Researcher: An arginine on a helix of the bacterial sensor kinase BarA stands out at this site, ringed by aspartates from a nanobody.

The target sequence is: MSDLTSAKPRLLVVEDDYENQKFLQIFLRRKFDLEICDSAETFYEKLNKSKFDIILMDISLRGKKDGLQLTREIRQTGEYKDLPVVGLSAHAFQKDKDNAYNAGVDVFLTKPVQNDVLMNTLVKTLEEKSGIQA

The starting nanobody is: QVQLVESGGGLVQPRGSLRLSCAASGFTIRDADVSWYRQAPGKEREMVSTIIDDGSYTNYSDSVKGRFTISRDNAKNTVYLHMNSLKPEDTAVYYCNANSDDLSPWGQGTQVTVSS

Predicted complex (target, then binder):
Amino acid sequence: MSDLTSAKPRLLVVEDDYENQKFLQIFLRRKFDLEICDSAETFYEKLNKSKFDIILMDISLRGKKDGLQLTREIRQTGEYKDLPVVGLSAHAFQKDKDNAYNAGVDVFLTKPVQNDVLMNTLVKTLEEKSGIQA
Amino acid sequence: QVQLVESGGGLVQPRGSLRLSCAASGFTIRDADVSWYRQAPGKEREMVSTIIDDGSYTNYSDSVKGRFTISRDNAKNTVYLHMNSLKPEDTAVYYCNANSDDLSPWGQGTQVTVSS
């Protein structure tokens, strides 16, 4: 595609492990223009400064607020209420899935997730929720 | 037809070495990031190593760092996993996966067995 149509969708990754951040940034670069944050404060800093097309949310984010709480909060904010969210969790019980969907997560993935599944899920969710092709 | 084929597996003694190959056909490996995964019986498939398209970044799981080396030979359309200092816990089926802009094929796997 030409330079006029080469802009990648904007992905905000919420992840507090440095090695995971580095891997995600490199791996997902093929389809997404990424920014990464590691806390509730930096999450809102990024959202306030830039527009994003999709979020990859580590549900087990440490600190004052976890990824479900952040998701609930943006779902109550008119500007972000429809922003697609893909959640990652180490917890695979049905209750964990139900809690994620009730918080407003669009797609729930359990760790470990294969690289192609992660990429395909992000691309599909973006297309289905926003009509954006990656 | 787009295809990946792994080879080079086999039975090896502890502390031995193997070189696995992941050969691509129907597309050029030059355009893809390639990952090796492995799956032991009763275990989840786990990532072993990744090399990106230009080779400037490689990643290794903690369990194989210092023992395994991933490399690519674009002229042969192949990615390698050089496995040294093999341990019984390295016993698994090893799979390669390529990720390009349009394609994400998997190979069928090659068995590596390290005798105990």
């Amino acid at each position: 595609m030409s330079d006029l149509t080469s802009a990648k969708p904007r992905l905000l990754v919420v992840e507090d492990d440095y090695e995971n951040q580095k891997f995600l940034q490199i791996f997902l670069r093929r389809k997404f223009d990424l920014e990464i944050c590691d806390s509730a404060e930096t999450f809102y800093e990024k959202l306030n400064k830039s527009k994003f097309d999709i979020i990859l949310m580590d549900i087990s984010l440490r600190g004052k607020k976890d990824g479900l709480q952040l998701t609930r909060e943006i779902r109550q904010t008119g500007e972000y209420k429809d922003l697609p969210v893909v959640g990652l969790s180490a917890h695979a019980f049905q209750k964990d899935k139900d809690n994620a969907y009730n918080a407003g997560v669009d797609v729930f993935l359990t760790k470990p997730v294969q690289n192609d599944v992660l990429m395909n899920t992000l691309v599909k969710t973006l297309e289905e929720k926003s009509g954006i092709q990656a | 037809q787009v295809q990946l084929v792994e080879s080079g597996g086999g039975l090896v003694q502890p502390r031995g070495s193997l070189r696995l190959s992941c050969a691509a056909s129907g597309f050029t490996i030059r355009d893809a990031d390639v990952s090796w995964y492995r799956q032991a019986p009763g275990k989840e498939r786990e990532m072993v190593s990744t090399i990106i398209d230009d080779g400037s970044y490689t990643n290794y799981s903690d369990s194989v760092k210092g023992r395994f080396t991933i490399s690519r030979d674009n002229a042969k359309n192949t990615v390698y996993l050089h496995m040294n200092s093999l341990k019984p816990e390295d016993t698994a089926v090893y799979y390669c996966n390529a990720n390009s802009d349009d394609l994400s094929p998997w190979g069928q796997g090659t068995q590596v067995t390290v005798s105990s």

How do they meet?

Modeller: That is target Arg30, numbering sequentially along each chain rather than by an antibody scheme. It sits between Arg29 and Lys31, beside a hydrophobic patch of Phe23, Ile26 and Phe27. The binder's CDR loops cover these, while its framework residues Tyr37 and Trp106 meet the target's polar stretch of Gln114, Asn115 and Asp116. All structures and outcomes here come from computation, with nothing measured. Each mutant is compared with the parent, the best design so far.

Researcher: What does D33Y in CDR1 do?

Modeller: Predicted binding is much weaker. Binder Asp33 forms salt bridges with target Arg29 and Arg30, and the mutant has no reliable placement. A bulky, neutral ring probably makes a poor substitute for a carboxylate beside these arginines.

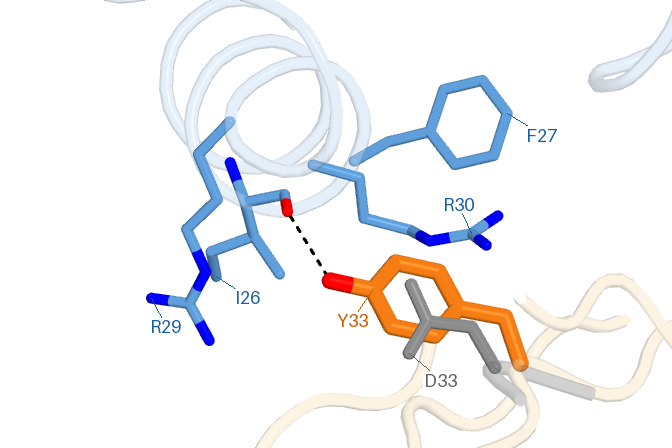
D33Y is shown near target Ile26, Phe27, Arg29 and Arg30, with the old side chain gray, the new one orange and target residues blue. The close-ups each come from a single predicted structure, whose polar contacts are dashed; only those that persist from model to model count as bonds in the text.

Researcher: And S35R/Y57E, across CDR1 and CDR2?

Modeller: This mutant is expected to be a much weaker binder. In the parent, Ser35 hydrogen-bonds to target Asn115, and Tyr57 lies against target Lys22, Phe23 and Ile26. The new arrangement is uncertain. Arginine may crowd a small polar position, and glutamate may suit the hydrophobic patch badly, but their effects cannot be separated.

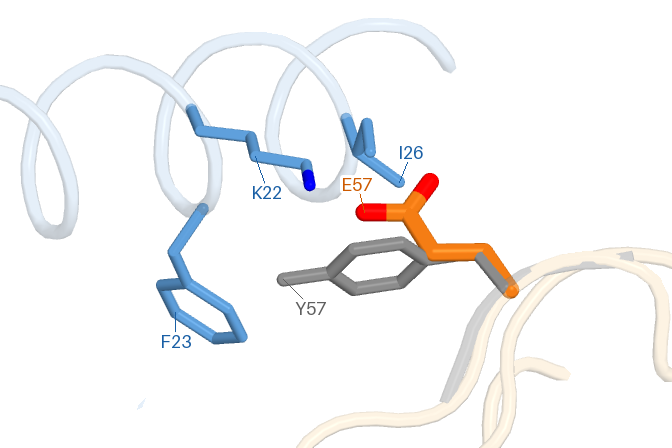
Y57E is shown with target Lys22, Phe23 and Ile26, with the mutant laid onto the parent's pose.

Researcher: What about N97T, at the start of CDR3?

Modeller: Predicted binding is sharply reduced. Binder Asn97 only grazes target Asp116, yet the threonine mutant cannot be placed with confidence. That slight contact does not explain so large a loss.

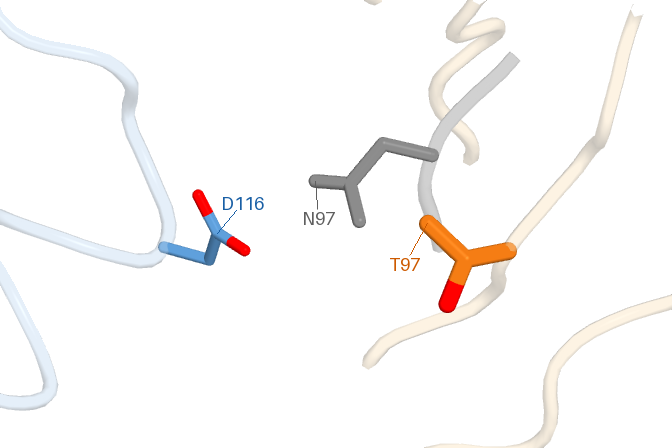
N97T is shown beside target Asp116.

Researcher: Further along CDR3, how does D101Q fare?

Modeller: The predicted effect is strongly negative. Binder Asp101 makes a salt bridge with target Arg30 and a backbone hydrogen bond to Lys31. Glutamine stays polar but is uncharged, and no dependable pose emerges, which suggests that the charge matters.

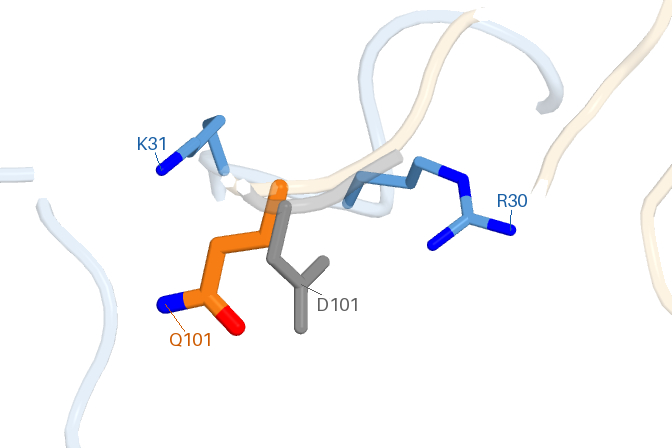
D101Q is shown with target Arg30 and Lys31, with the mutant overlaid on the parent's pose.

Researcher: What happens with S100G/D101G?

Modeller: It is predicted to destabilize the complex greatly. Binder Ser100 only brushes target Arg30, but the Asp101 carboxylate is removed again, and the binding geometry is unresolved. Glycines could also loosen the loop, so lost charge need not be the whole cause.

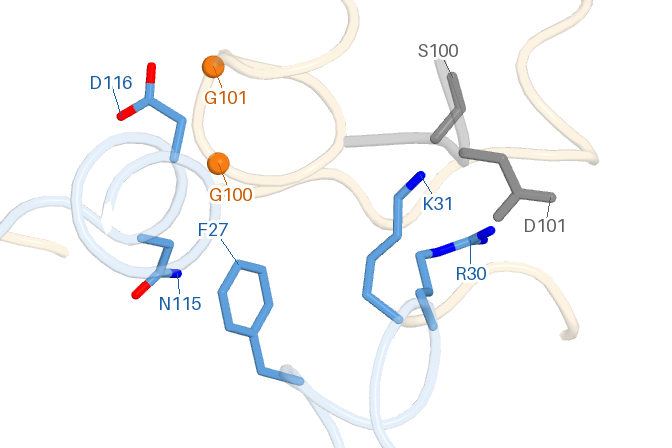
S100G/D101G is laid onto the parent's pose near target Phe27, Arg30, Lys31, Asn115 and Asp116.

Researcher: And an aromatic residue there, D101Y?

Modeller: Predicted binding is far weaker. Tyrosine cannot reproduce the salt bridge to target Arg30, and its own contacts are too uncertain to describe. An amide, a glycine and a ring differ widely in size, so the missing negative charge is the simplest shared explanation.

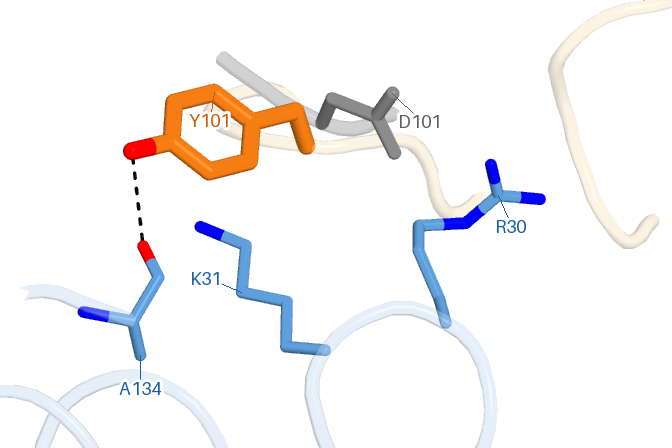
D101Y is shown with target Arg30, Lys31 and Ala134.

Researcher: What does N99M do in the same loop?

Modeller: Predicted binding is improved. Binder Asn99 rests against target Phe27; methionine keeps that contact and also reaches Asp116 and Met119. A nonpolar side chain plausibly fits better between the target's phenylalanine and methionine. N99M is carried forward.

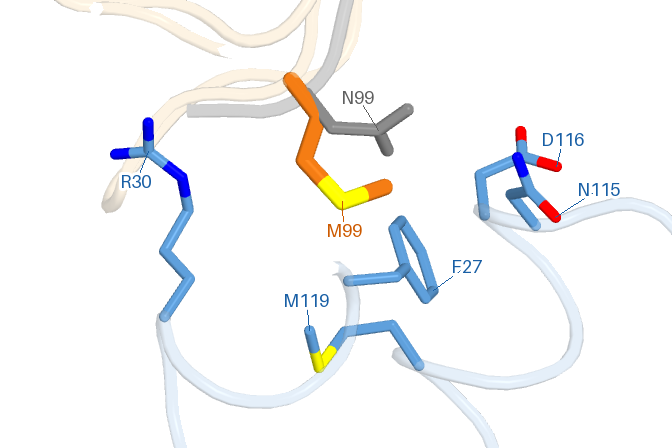
N99M is shown among target Phe27, Arg30, Asn115, Asp116 and Met119.

Researcher: On that parent, what about D53E/D101R, in CDR2 and CDR3?

Modeller: The mutant is expected to be a far weaker binder. Both binder aspartates pair with target Arg30, and their replacements yield no trustworthy pose. Arginine at 101 probably repels the basic patch, while glutamate at 53 keeps its charge but lengthens the reach. The reversal fits the earlier losses at 101, though either mutation could contribute.

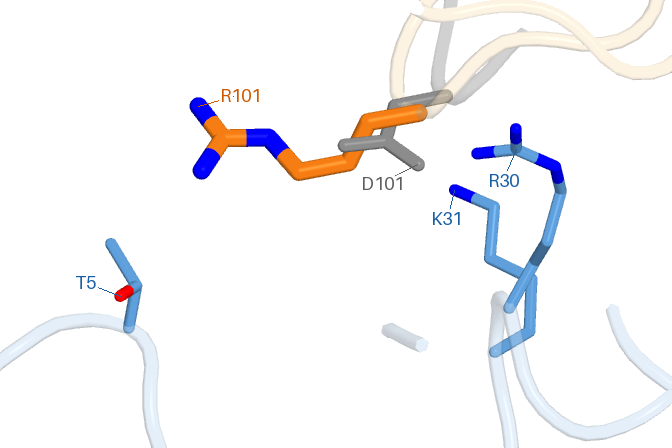
D101R is shown with target Thr5, Arg30 and Lys31.

Researcher: How does M99L compare?

Modeller: It is predicted to stabilize the complex, and becomes the parent. Leucine touches the same target residues as methionine: Phe27, Asp116 and Met119. Its branched, less flexible shape may fit them better. Elsewhere, binder Ile52 gains contact with target Phe27, and binder Asn97 settles against target Asp116. Binder Asp33 and Asp53 lose their salt bridges to target Arg29, so those particular pairings appear dispensable.

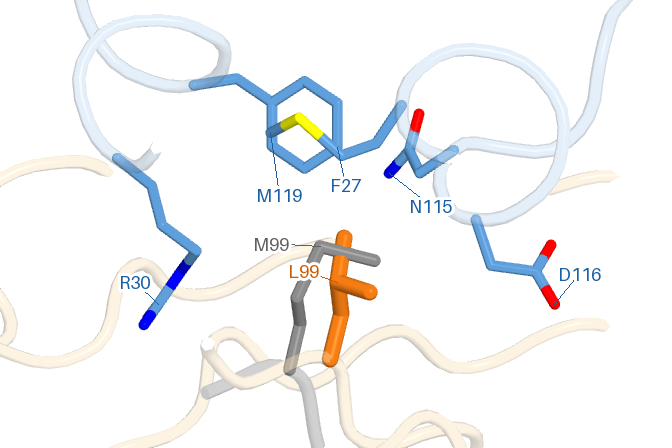
M99L is shown among target Phe27, Arg30, Asn115, Asp116 and Met119.

Researcher: What about leucine in CDR2, with Y57L?

Modeller: Predicted binding is greatly reduced. Binder Tyr57 spans target Lys22, Phe23 and Ile26, whereas leucine reaches only Ile26. Contacts also rearrange farther away, with binder Ser35 and Thr50 losing hydrogen bonds to target Asn115 while Tyr37 gains one. The broad ring probably helps seat the binder along the helix.

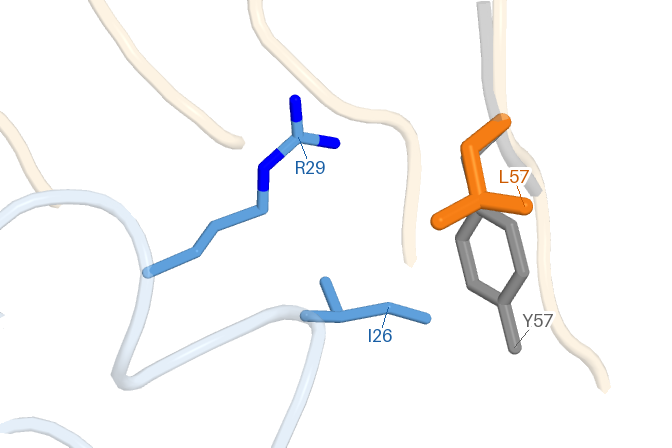
Y57L is shown with target Ile26 and Arg29, with the parent laid onto the new pose.

Researcher: And N97K, back in CDR3?

Modeller: The predicted effect is negative, and large. Binder Asn97 lies against target Asp116, but lysine finds no lasting partner despite its complementary charge. Salt bridges to target Arg29 return, while binder Ser35 and Tyr37 lose contacts with the polar stretch. Taken with the threonine result, this suggests that asparagine's particular shape suits the position.

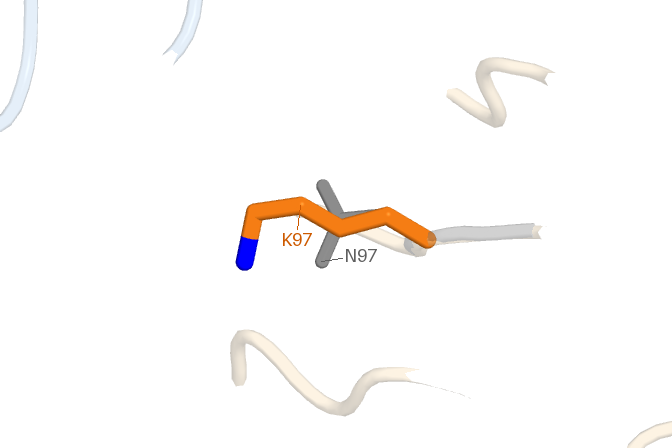
N97K is shown with the parent laid onto the new pose and no target residue close enough to draw.

Researcher: What does T50I/L99M do, changing CDR2 and restoring the methionine?

Modeller: Predicted binding is weaker. Binder Thr50 hydrogen-bonds to target Asn115, whereas isoleucine lacks the hydroxyl and only skims Phe23 and Phe27. The binder shifts, leaving its Met99 against target Arg30 and Met119, and its Ser35 and Tyr37 lose bonds to Asn115. Methionine is already less favored than leucine at 99, so the isoleucine's share is unclear.

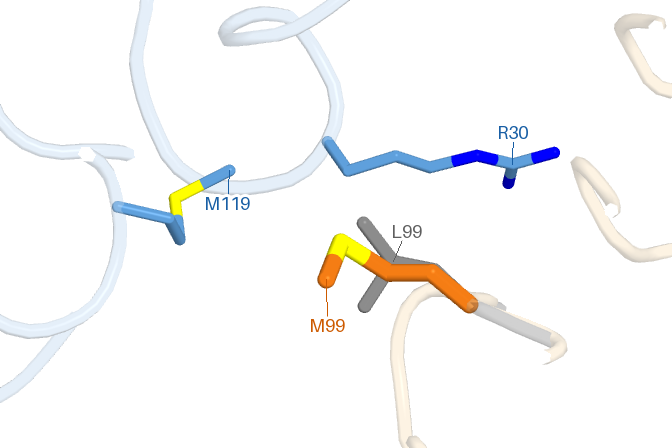
L99M is shown with target Arg30 and Met119, with the parent overlaid on the new pose.

Researcher: How about S35D/S100T, in CDR1 and CDR3?

Modeller: This mutant is expected to be a stronger binder, and both mutations are kept. Binder Asp35 retains serine's hydrogen bond to target Asn115 and also nestles against it. Binder Thr100, like serine, makes only glancing contact with target Arg30. The binder's Leu99 backbone gains a hydrogen bond to Arg30, while its Thr50 loses the one to Asn115. A closer fit at 35 or a subtle adjustment of CDR3 could be responsible.

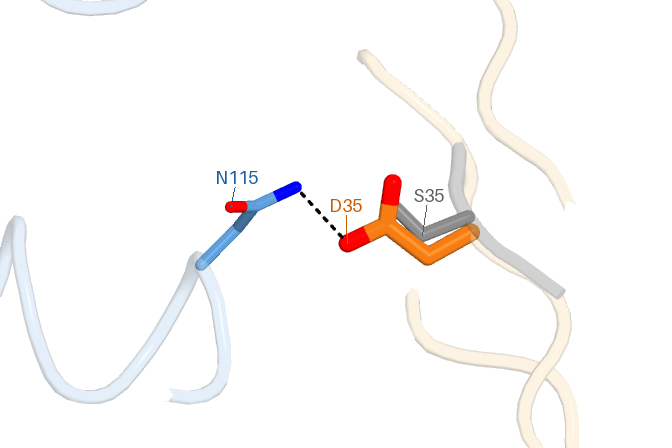
S35D is shown beside target Asn115.

Researcher: What if that aspartate becomes an amide, D35N?

Modeller: Predicted binding is much weaker. Though similar in size, asparagine hardly reaches target Asn115. Binder Tyr37 loses its bond to that residue's backbone, and binder Leu99 leaves target Phe27 and Met119. New contacts from binder Arg45 to target Gln114 and Asp116 apparently do not compensate. Hydrogen-bond geometry may matter more than charge alone, since neutral serine also bonds to Asn115.

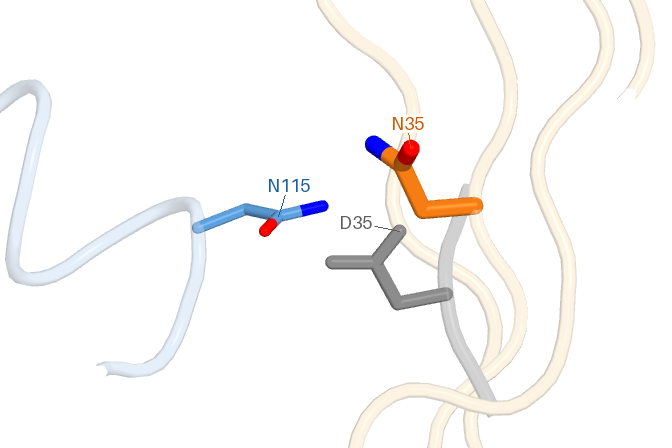
D35N is shown beside target Asn115.

Researcher: And D33Q, nearby in CDR1?

Modeller: It is predicted to destabilize the complex substantially. Binder Asp33 forms a salt bridge with target Arg30; glutamine instead leans on Phe27, and binder Leu99 loses contact with target Met119. As with tyrosine here, a neutral side chain seems unable to replace the charge pairing.

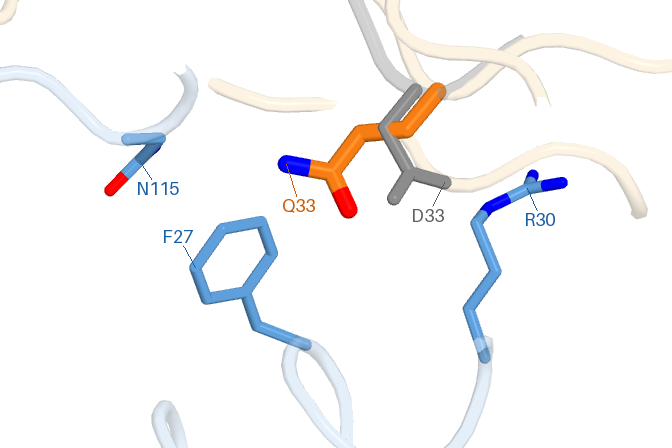
D33Q is shown with target Phe27, Arg30 and Asn115.

Researcher: Which design comes out best overall?

Modeller: The one carrying S35D/N99L/S100T. Its predicted binding is much stronger than the starting nanobody's, and its interface is modelled with confidence.

Its sequence is: QVQLVESGGGLVQPRGSLRLSCAASGFTIRDADVDWYRQAPGKEREMVSTIIDDGSYTNYSDSVKGRFTISRDNAKNTVYLHMNSLKPEDTAVYYCNALTDDLSPWGQGTQVTVSS

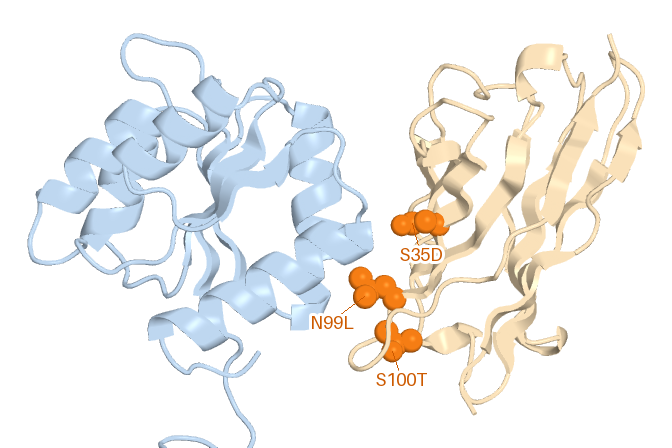
The whole final complex shows the target in pale blue and the binder in pale orange, with the S35D/N99L/S100T side chains as orange spheres.

Researcher: So what does this target want from a binder?

Modeller: The predictions favor short acidic side chains around target Arg30, supplied by binder Asp33, Asp53 and Asp101, with the clearest evidence at 33 and 101. In the best design, binder Asp54 also pairs with target Arg29. Over the hydrophobic surface, they favor leucine at binder position 99, against target Phe27 and Met119, and a broad tyrosine ring at 57, across target Phe23 and Ile26.

At the polar stretch, they favor binder Asp35 against target Asn115, seen only together with Thr100, and binder Asn97 against target Asp116. The binder's framework Tyr37 and Trp106 also contact this stretch, although no mutant tests them.

The predictions argue against neutralizing or reversing the charges facing Arg30, giving up the ring at 57, or putting threonine or lysine at 97. They also caution against assuming that a similar shape is harmless, since even exchanging acid for amide at 35 greatly reduces predicted binding.